The target was a protein from Eubacteriales containing an RNA polymerase sigma factor 70 region 4 type 2 domain: MIRNSAKVFADIELREVIYSALQQLKTEYQIILLKYYYQEKLIREIASEEGIPESTVKTKLKRGREKLKEILIKECVIDENEL

The starting design was a 94-residue, three-helix minibinder: SSEEEEEEDSKVFALIQAAKKKALLKFLYKEAEKLSKETRKKAIKLIEKYEKKLLKIIKKIKKEKDTEKKHALAREFHALAREFLRKFEEIANS

The two are predicted to dock like this:
Amino acid sequence: MIRNSAKVFADIELREVIYSALQQLKTEYQIILLKYYYQEKLIREIASEEGIPESTVKTKLKRGREKLKEILIKECVIDENEL
Amino acid sequence: SSEEEEEEDSKVFALIQAAKKKALLKFLYKEAEKLSKETRKKAIKLIEKYEKKLLKIIKKIKKEKDTEKKHALAREFHALAREFLRKFEEIANS
């Protein structure tokens, strides 16, 4: 029987929540959203790393954010109003 | 407008942490069911305490407009979740 430590389980489970939602999006949005929301990078850092303008990062974030929000509401959070 | 985009960004940051909170709570309530009656009562009290603490951070993220501050709050959420799990494990192994 494999023993689960709470620390290891939490890291895996919390990553999988975001990763699962991101997998439902086009690859171009996945990379930007992962860097911004999971890796907590600034727009200018993402633009530098991806070799694209900050305005392009902002546009991809705007479009990807709408889709990610929809997925998270449906699958993970029932009531936006309690937030 | 730029303000509307920042507001939506904050909502999504908050939704991400809320999704993490929901998954964590679901897991820990299931683990608590495996404990003896006395130990389970202690675990449930711990879960209720940390649910409130995590929700407080989520609400701060929803109100925050500065990206660096939102990221710092998300790191605070993660640190609190790890503390929660450590304390749960102490109860479960006692």

The binder initially met the target mainly through helices 1 and 3. Helix 1 lay against the target's tyrosines Y36 and Y37, its basic K62, R65 and K69, and hydrophobic residues including F9, I73 and L83. Helix 3 reached the target loop containing E40, K41 and L42.

All structures and outcomes here came from a prediction model, and real binding may differ. Each mutant was made from, and compared with, the best design so far, called the incumbent.

## Mutant 1: H71F

Binder H71, on helix 3, hydrogen-bonded to the backbone of target Y36 and E40 and rested against E40 and K41. H71F came out ahead in the prediction and became the incumbent. The phenylalanine gave up the hydrogen bonds but touched target Y36, E40, K41 and L42, suggesting that nonpolar packing was worth more here than polar bonding.

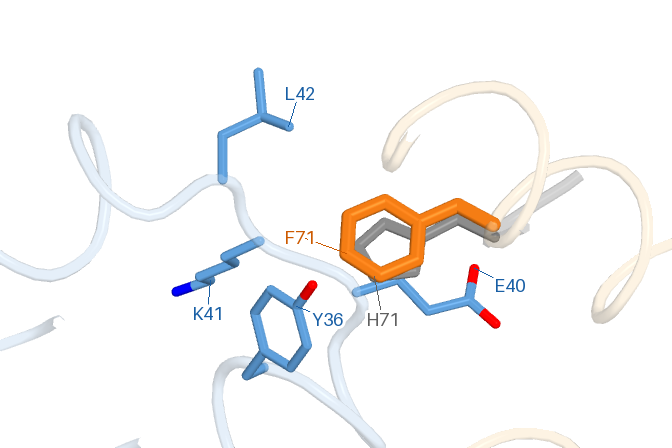
H71F beside target Y36, E40, K41 and L42, with the old side chain gray, the new one orange and target residues blue. Throughout, dashed lines are the polar contacts of just the one model drawn; the text goes by what most predictions agree on, which may be fewer bonds.

## Mutant 2: F27V, K59F

F27V changed a helix 1 residue touching target A6 and F9, and K59F a helix 2 residue touching target L83. The prediction hardly moved, so the incumbent stayed. Binder V27 met target F9, A10 and E13, while F59 still lay against L83. The new contacts may simply have matched the old in value.

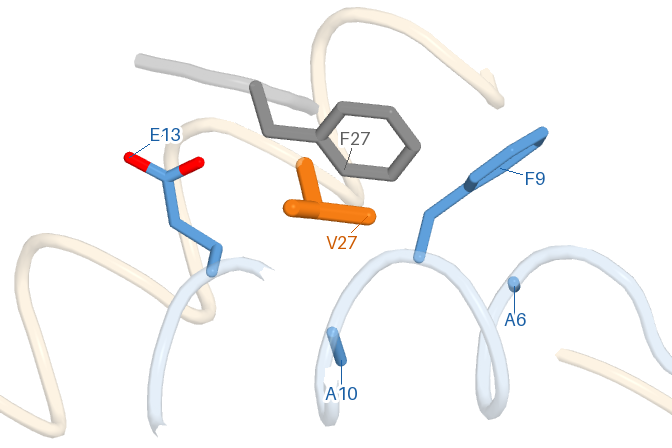
F27V with target A6, F9, A10 and E13.

## Mutant 3: I16R, F88V

I16R replaced a helix 1 isoleucine packed against target I18 and Y37, and F88V a helix 3 residue that grazed target I2. This mutant underperformed badly in silico and was dropped. The binder adopted a different pose, with R16 forming a salt bridge to target E13 and V88 finding no lasting partner. Putting a charge into a hydrophobic contact was the likelier cause, although F88V could also have contributed.

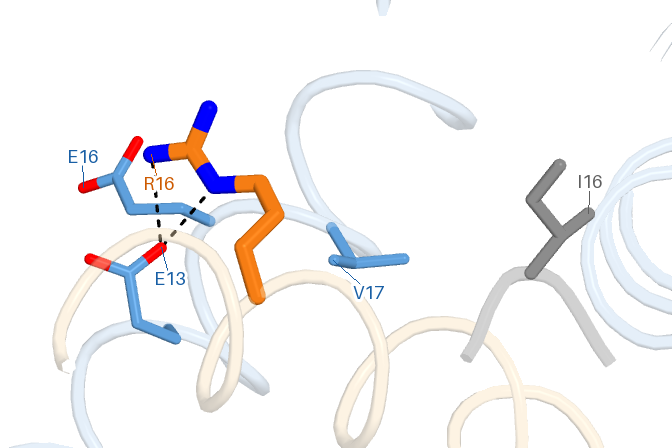
I16R near target E13, E16 and V17, with the old binder laid onto the new pose.

## Mutant 4: E8A

Binder E8, on helix 1, formed a salt bridge with target K69. The predicted effect of E8A was negligible, and the incumbent remained. The alanine only brushed target R65, so the bridge appeared dispensable, as is common for ion pairs that compete with water.

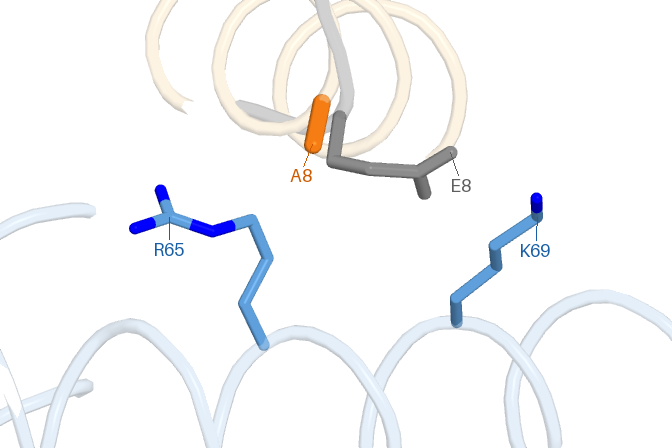
E8A with target R65 and K69.

## Mutant 5: E5D, K20L

On helix 1, E5D shortened a glutamate paired with target K62 and R65, while K20L replaced a lysine touching target L14. The mutant finished level with the incumbent in the prediction and was not kept. Binder D5 preserved the salt bridge to K62, and L20 made no consistent contact. A shorter acid seemed adequate at position 5.

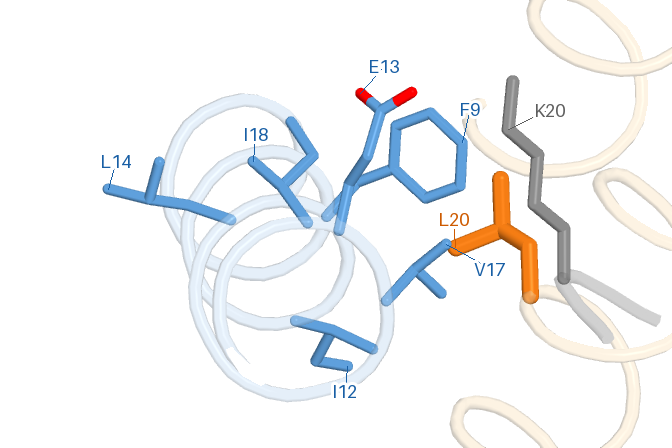
K20L near target F9, E13, L14 and I18.

## Mutant 6: H78R, R82I

H78R and R82I altered helix 3 residues that had only glancing contact with target E40 and D11, respectively. Together they were predicted to stabilize the complex, and both entered the incumbent. Binder R78 lay against target F9 and formed salt bridges with E13 and E40, while I82 packed against target S5 and A6. Binder K20 also shifted from target L14 to F9 and E13.

Arginine can lay its hydrocarbon stem on a ring while its charged tip reaches nearby acids, which plausibly suited this patch. The credit could not be divided between the two mutations.

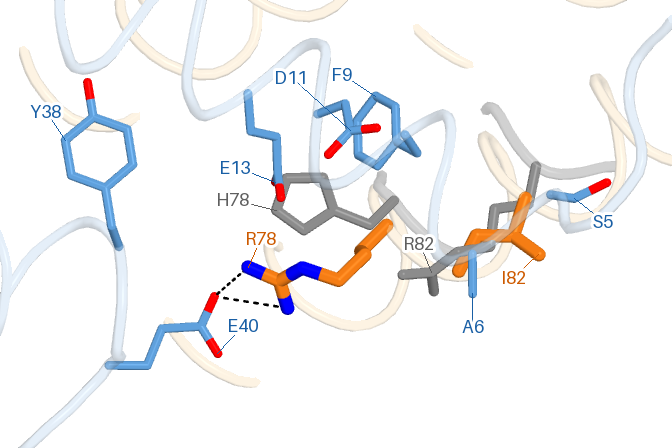
H78R and R82I with target S5, A6, F9, E13 and E40.

## Mutant 7: F71M, R78L, A81I

All three mutations lay on helix 3. F71M removed the ring against target Y36 and the E40 loop, R78L removed the arginine contacting target F9, E13 and E40, and A81I enlarged a residue touching F9. The mutant fell far behind in the prediction and was discarded. The model could not place it reliably. Lost ring packing, lost salt bridges or crowding at target F9 could each have been responsible.

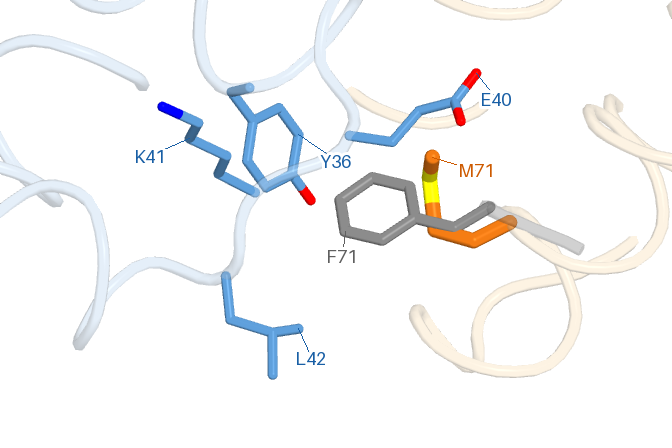
F71M, laid onto the earlier design's pose, with target Y36, E40, K41 and L42.

## Mutant 8: F27Y, E89N

F27Y added a hydroxyl to a ring that now touched target I2, V8 and I12, and E89N neutralized a helix 3 residue touching I2. In silico, little separated this mutant from the incumbent, which stayed. Binder Y27 kept V8 and I12, while N89 only skimmed target R3 and S5. Several contacts with target I2 disappeared, suggesting that they contributed little.

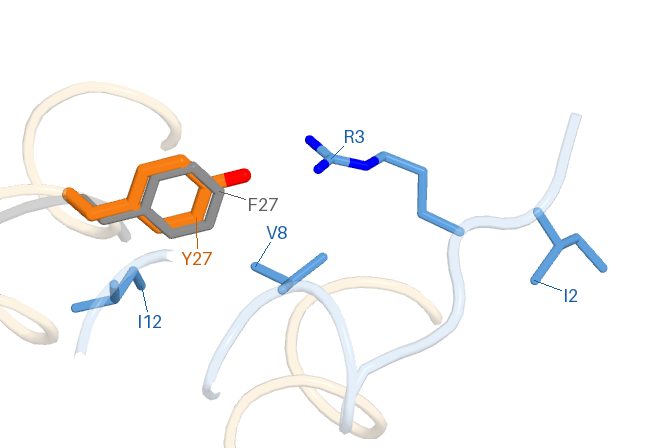
F27Y with target I2, R3, V8 and I12.

## Mutant 9: F27Y, A81G, E89D

F27Y was combined with A81G, which removed a methyl group touching target F9, and E89D, which shortened the acid against target I2. The predicted effect was neutral, and none was adopted. Binder Y27 retained the phenylalanine's partners, and D89 hydrogen-bonded to the backbone of target I2. Binder G81 nearly lost touch with target F9, but I82 gained that contact, perhaps compensating.

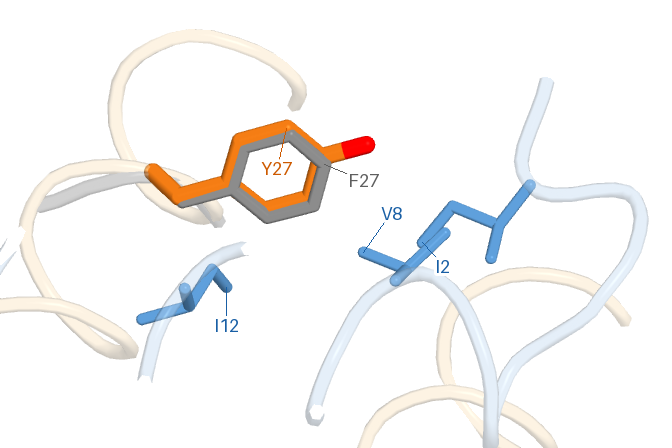
F27Y with target I2, V8 and I12.

## Mutant 10: D9F, F71H

D9F replaced a helix 1 aspartate that hydrogen-bonded to target Y36 and Y37 and formed a salt bridge with R65. F71H restored histidine in place of the ring packed against Y36 and the E40 loop. The pair was expected to give a much weaker binder and was rejected. No dependable binding geometry emerged. Because the starting design had accommodated H71, suspicion fell mainly on D9F, whose bulky ring could make none of the aspartate's polar bonds.

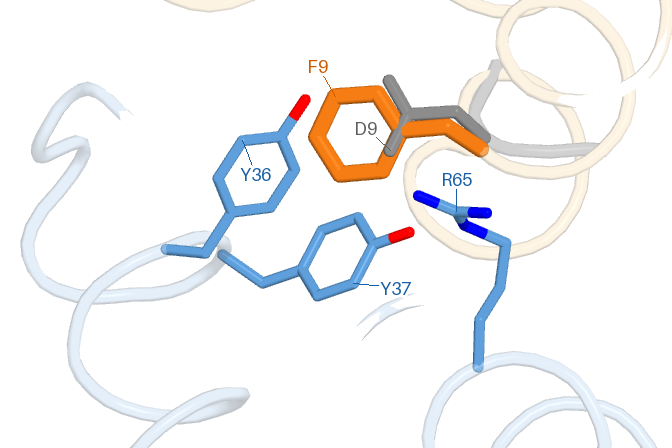
D9F, laid onto the earlier design's pose, with target Y36, Y37 and R65.

## Mutant 11: Q17L, K20I, A81G

Q17L changed a helix 1 residue with no regular target partner. K20I replaced a lysine that touched target F9, E13 and Y38 and paired with the charge of E13, while A81G again trimmed the contact with F9. This mutant outperformed the incumbent in silico, and all three mutations were carried forward.

Binder I20 packed against target F9, E13 and V17, and I82 again reached F9 as G81 all but left it. Binder L17 still made no lasting contact. Better hydrophobic packing around target F9 and V17 was a plausible explanation, but no mutation was isolated.

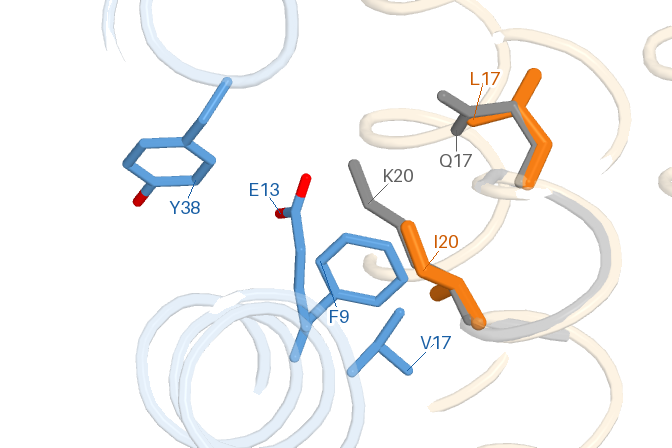
K20I and Q17L with target F9, E13, V17 and Y38.

## Mutant 12: I16K, A23I, R78D

I16K put a charge where isoleucine touched target Y37, and A23I enlarged a helix 1 residue just reaching target I12, E16 and V17. R78D reversed the charge of an arginine that bridged target E13 and E40, touched F9 and hydrogen-bonded to the backbone of Y37. The predicted effect was strongly negative, leaving the incumbent in place. The model settled on no convincing pose. Binder D78 would have faced two acids and K16 a hydrophobic contact, so several causes were possible.

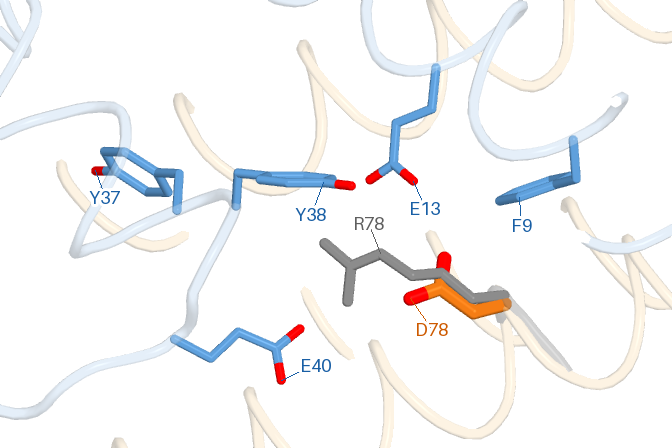
R78D, laid onto the earlier design's pose, with target F9, E13, Y37 and E40.

## Mutant 13: I20Y, E89W

I20Y introduced a large ring where isoleucine met target F9, E13 and V17, and E89W introduced another beside target I2. They were predicted to destabilize the complex severely and were dropped. Binder Y20 touched target L14 instead, W89 lay against target I2 and R3, and binder A19 and L24 lost their contacts with V17 and F9. Tyrosine may have been too bulky for the isoleucine's niche, though the tryptophan could not be cleared of blame.

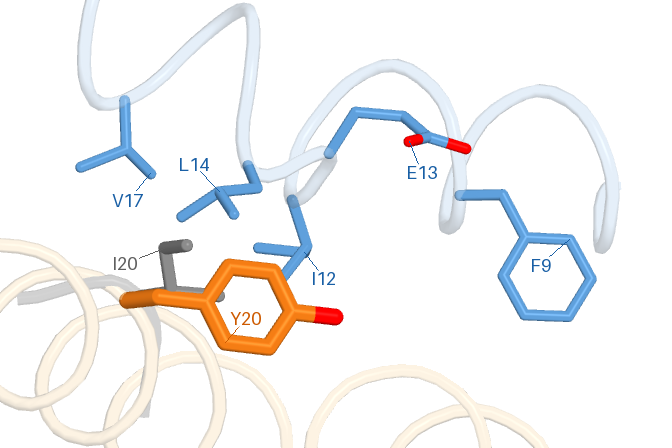
I20Y with target F9, E13, L14 and V17.

## Mutant 14: L15I, L24Y

On helix 1, L15I reshaped a leucine nestled among target K69, L72, I73, I78 and L83, and L24Y enlarged one touching target F9. The mutant came out far behind in the prediction and was set aside. Its placement was too uncertain to assign contacts. Isoleucine branches closer to the backbone than leucine and might have fitted the pocket poorly, or tyrosine might have crowded target F9.

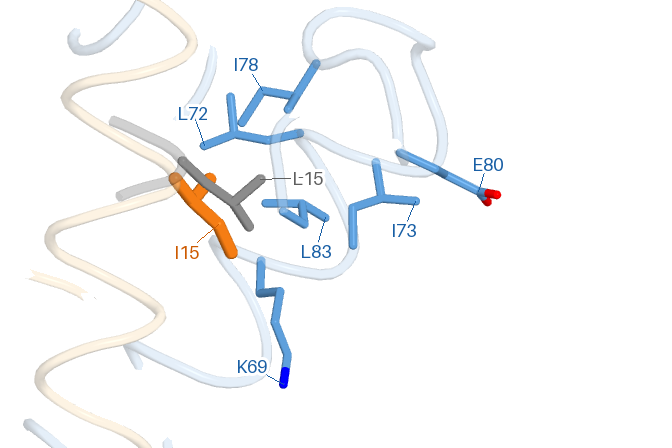
L15I with target K69, L72, I73, I78 and L83.

## Mutant 15: E5R

Binder E5 now rested against target K62 without a salt bridge. E5R underperformed in silico, so the glutamate stayed. The arginine made only faint contact with target K62 and R65, and the binder lost contacts with target L42, V77 and I78. Repulsion from the basic patch was the likely reason, consistent with the earlier tolerance of aspartate.

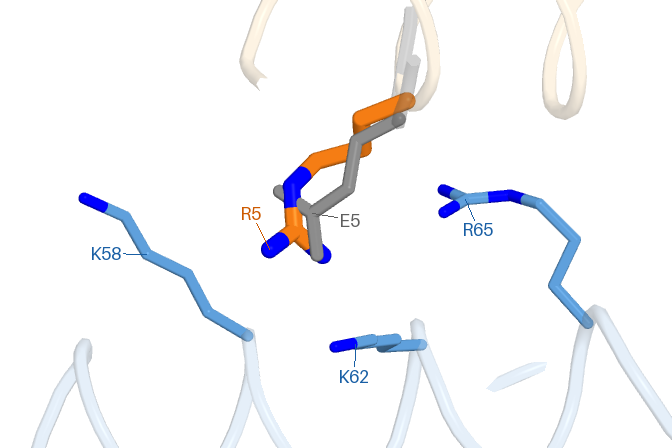
E5R with target K58, K62 and R65.

## Mutant 16: F13H, A74R

F13H changed a helix 1 ring packed against target Y37, and A74R lengthened a helix 3 residue that scarcely reached target E40. The mutant was expected to be a stronger binder and became the incumbent. Binder H13 kept the Y37 contact, while R74 formed a salt bridge with target E13 and a hydrogen bond to the backbone of Y37. These new polar bonds offered the simplest explanation, although the histidine may have helped.

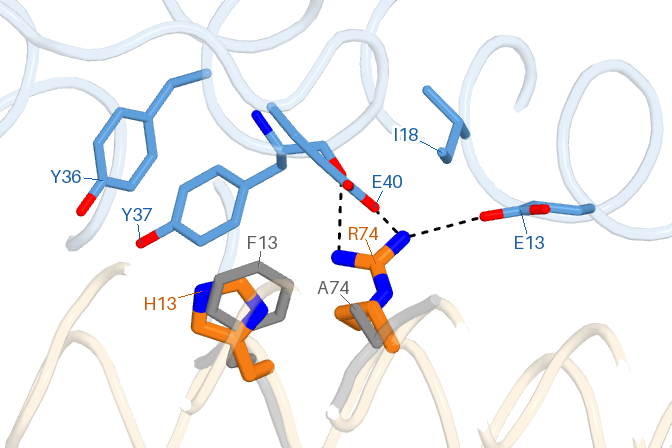
A74R and F13H with target E13, Y36, Y37 and E40.

## The final design

Mutant 16 was the best design overall: SSEEEEEEDSKVHALILAAIKKALLKFLYKEAEKLSKETRKKAIKLIEKYEKKLLKIIKKIKKEKDTEKKFALRREFRALGIEFLRKFEEIANS

It carried F13H, Q17L, K20I, H71F, A74R, H78R, A81G and R82I. It came out far ahead of the starting design in the prediction, with a confidently modelled interface.

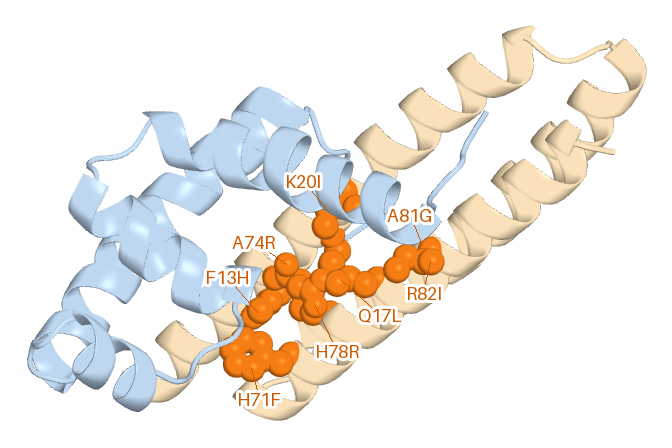
The final complex, with the target pale blue, the binder pale orange and side chains differing from the start as orange spheres.

On helix 1, the predictions favored an aspartate at binder position 9 for target Y36, Y37 and R65, and an acid over arginine at position 5, near target K62. Aliphatic side chains carried much of the packing: binder V12 and I16 against target Y37, L15 against target L72, I73 and L83, and I20 against target F9 and V17.

On helix 3, they favored phenylalanine over histidine at binder position 71, beside target Y36 and the E40 loop. The leading design also placed arginines at 74 and 78 by the acidic patch of target E13 and E40, and isoleucine at 82 against target S5, A6 and F9. Binder positions 8 and 27 appeared tolerant.

The predictions argued against a positive charge at binder position 5 or 16, replacing D9 or R78, reshaping L15, and adding bulk around target F9. Except at position 5, these warnings rested on combined mutations and were therefore less certain.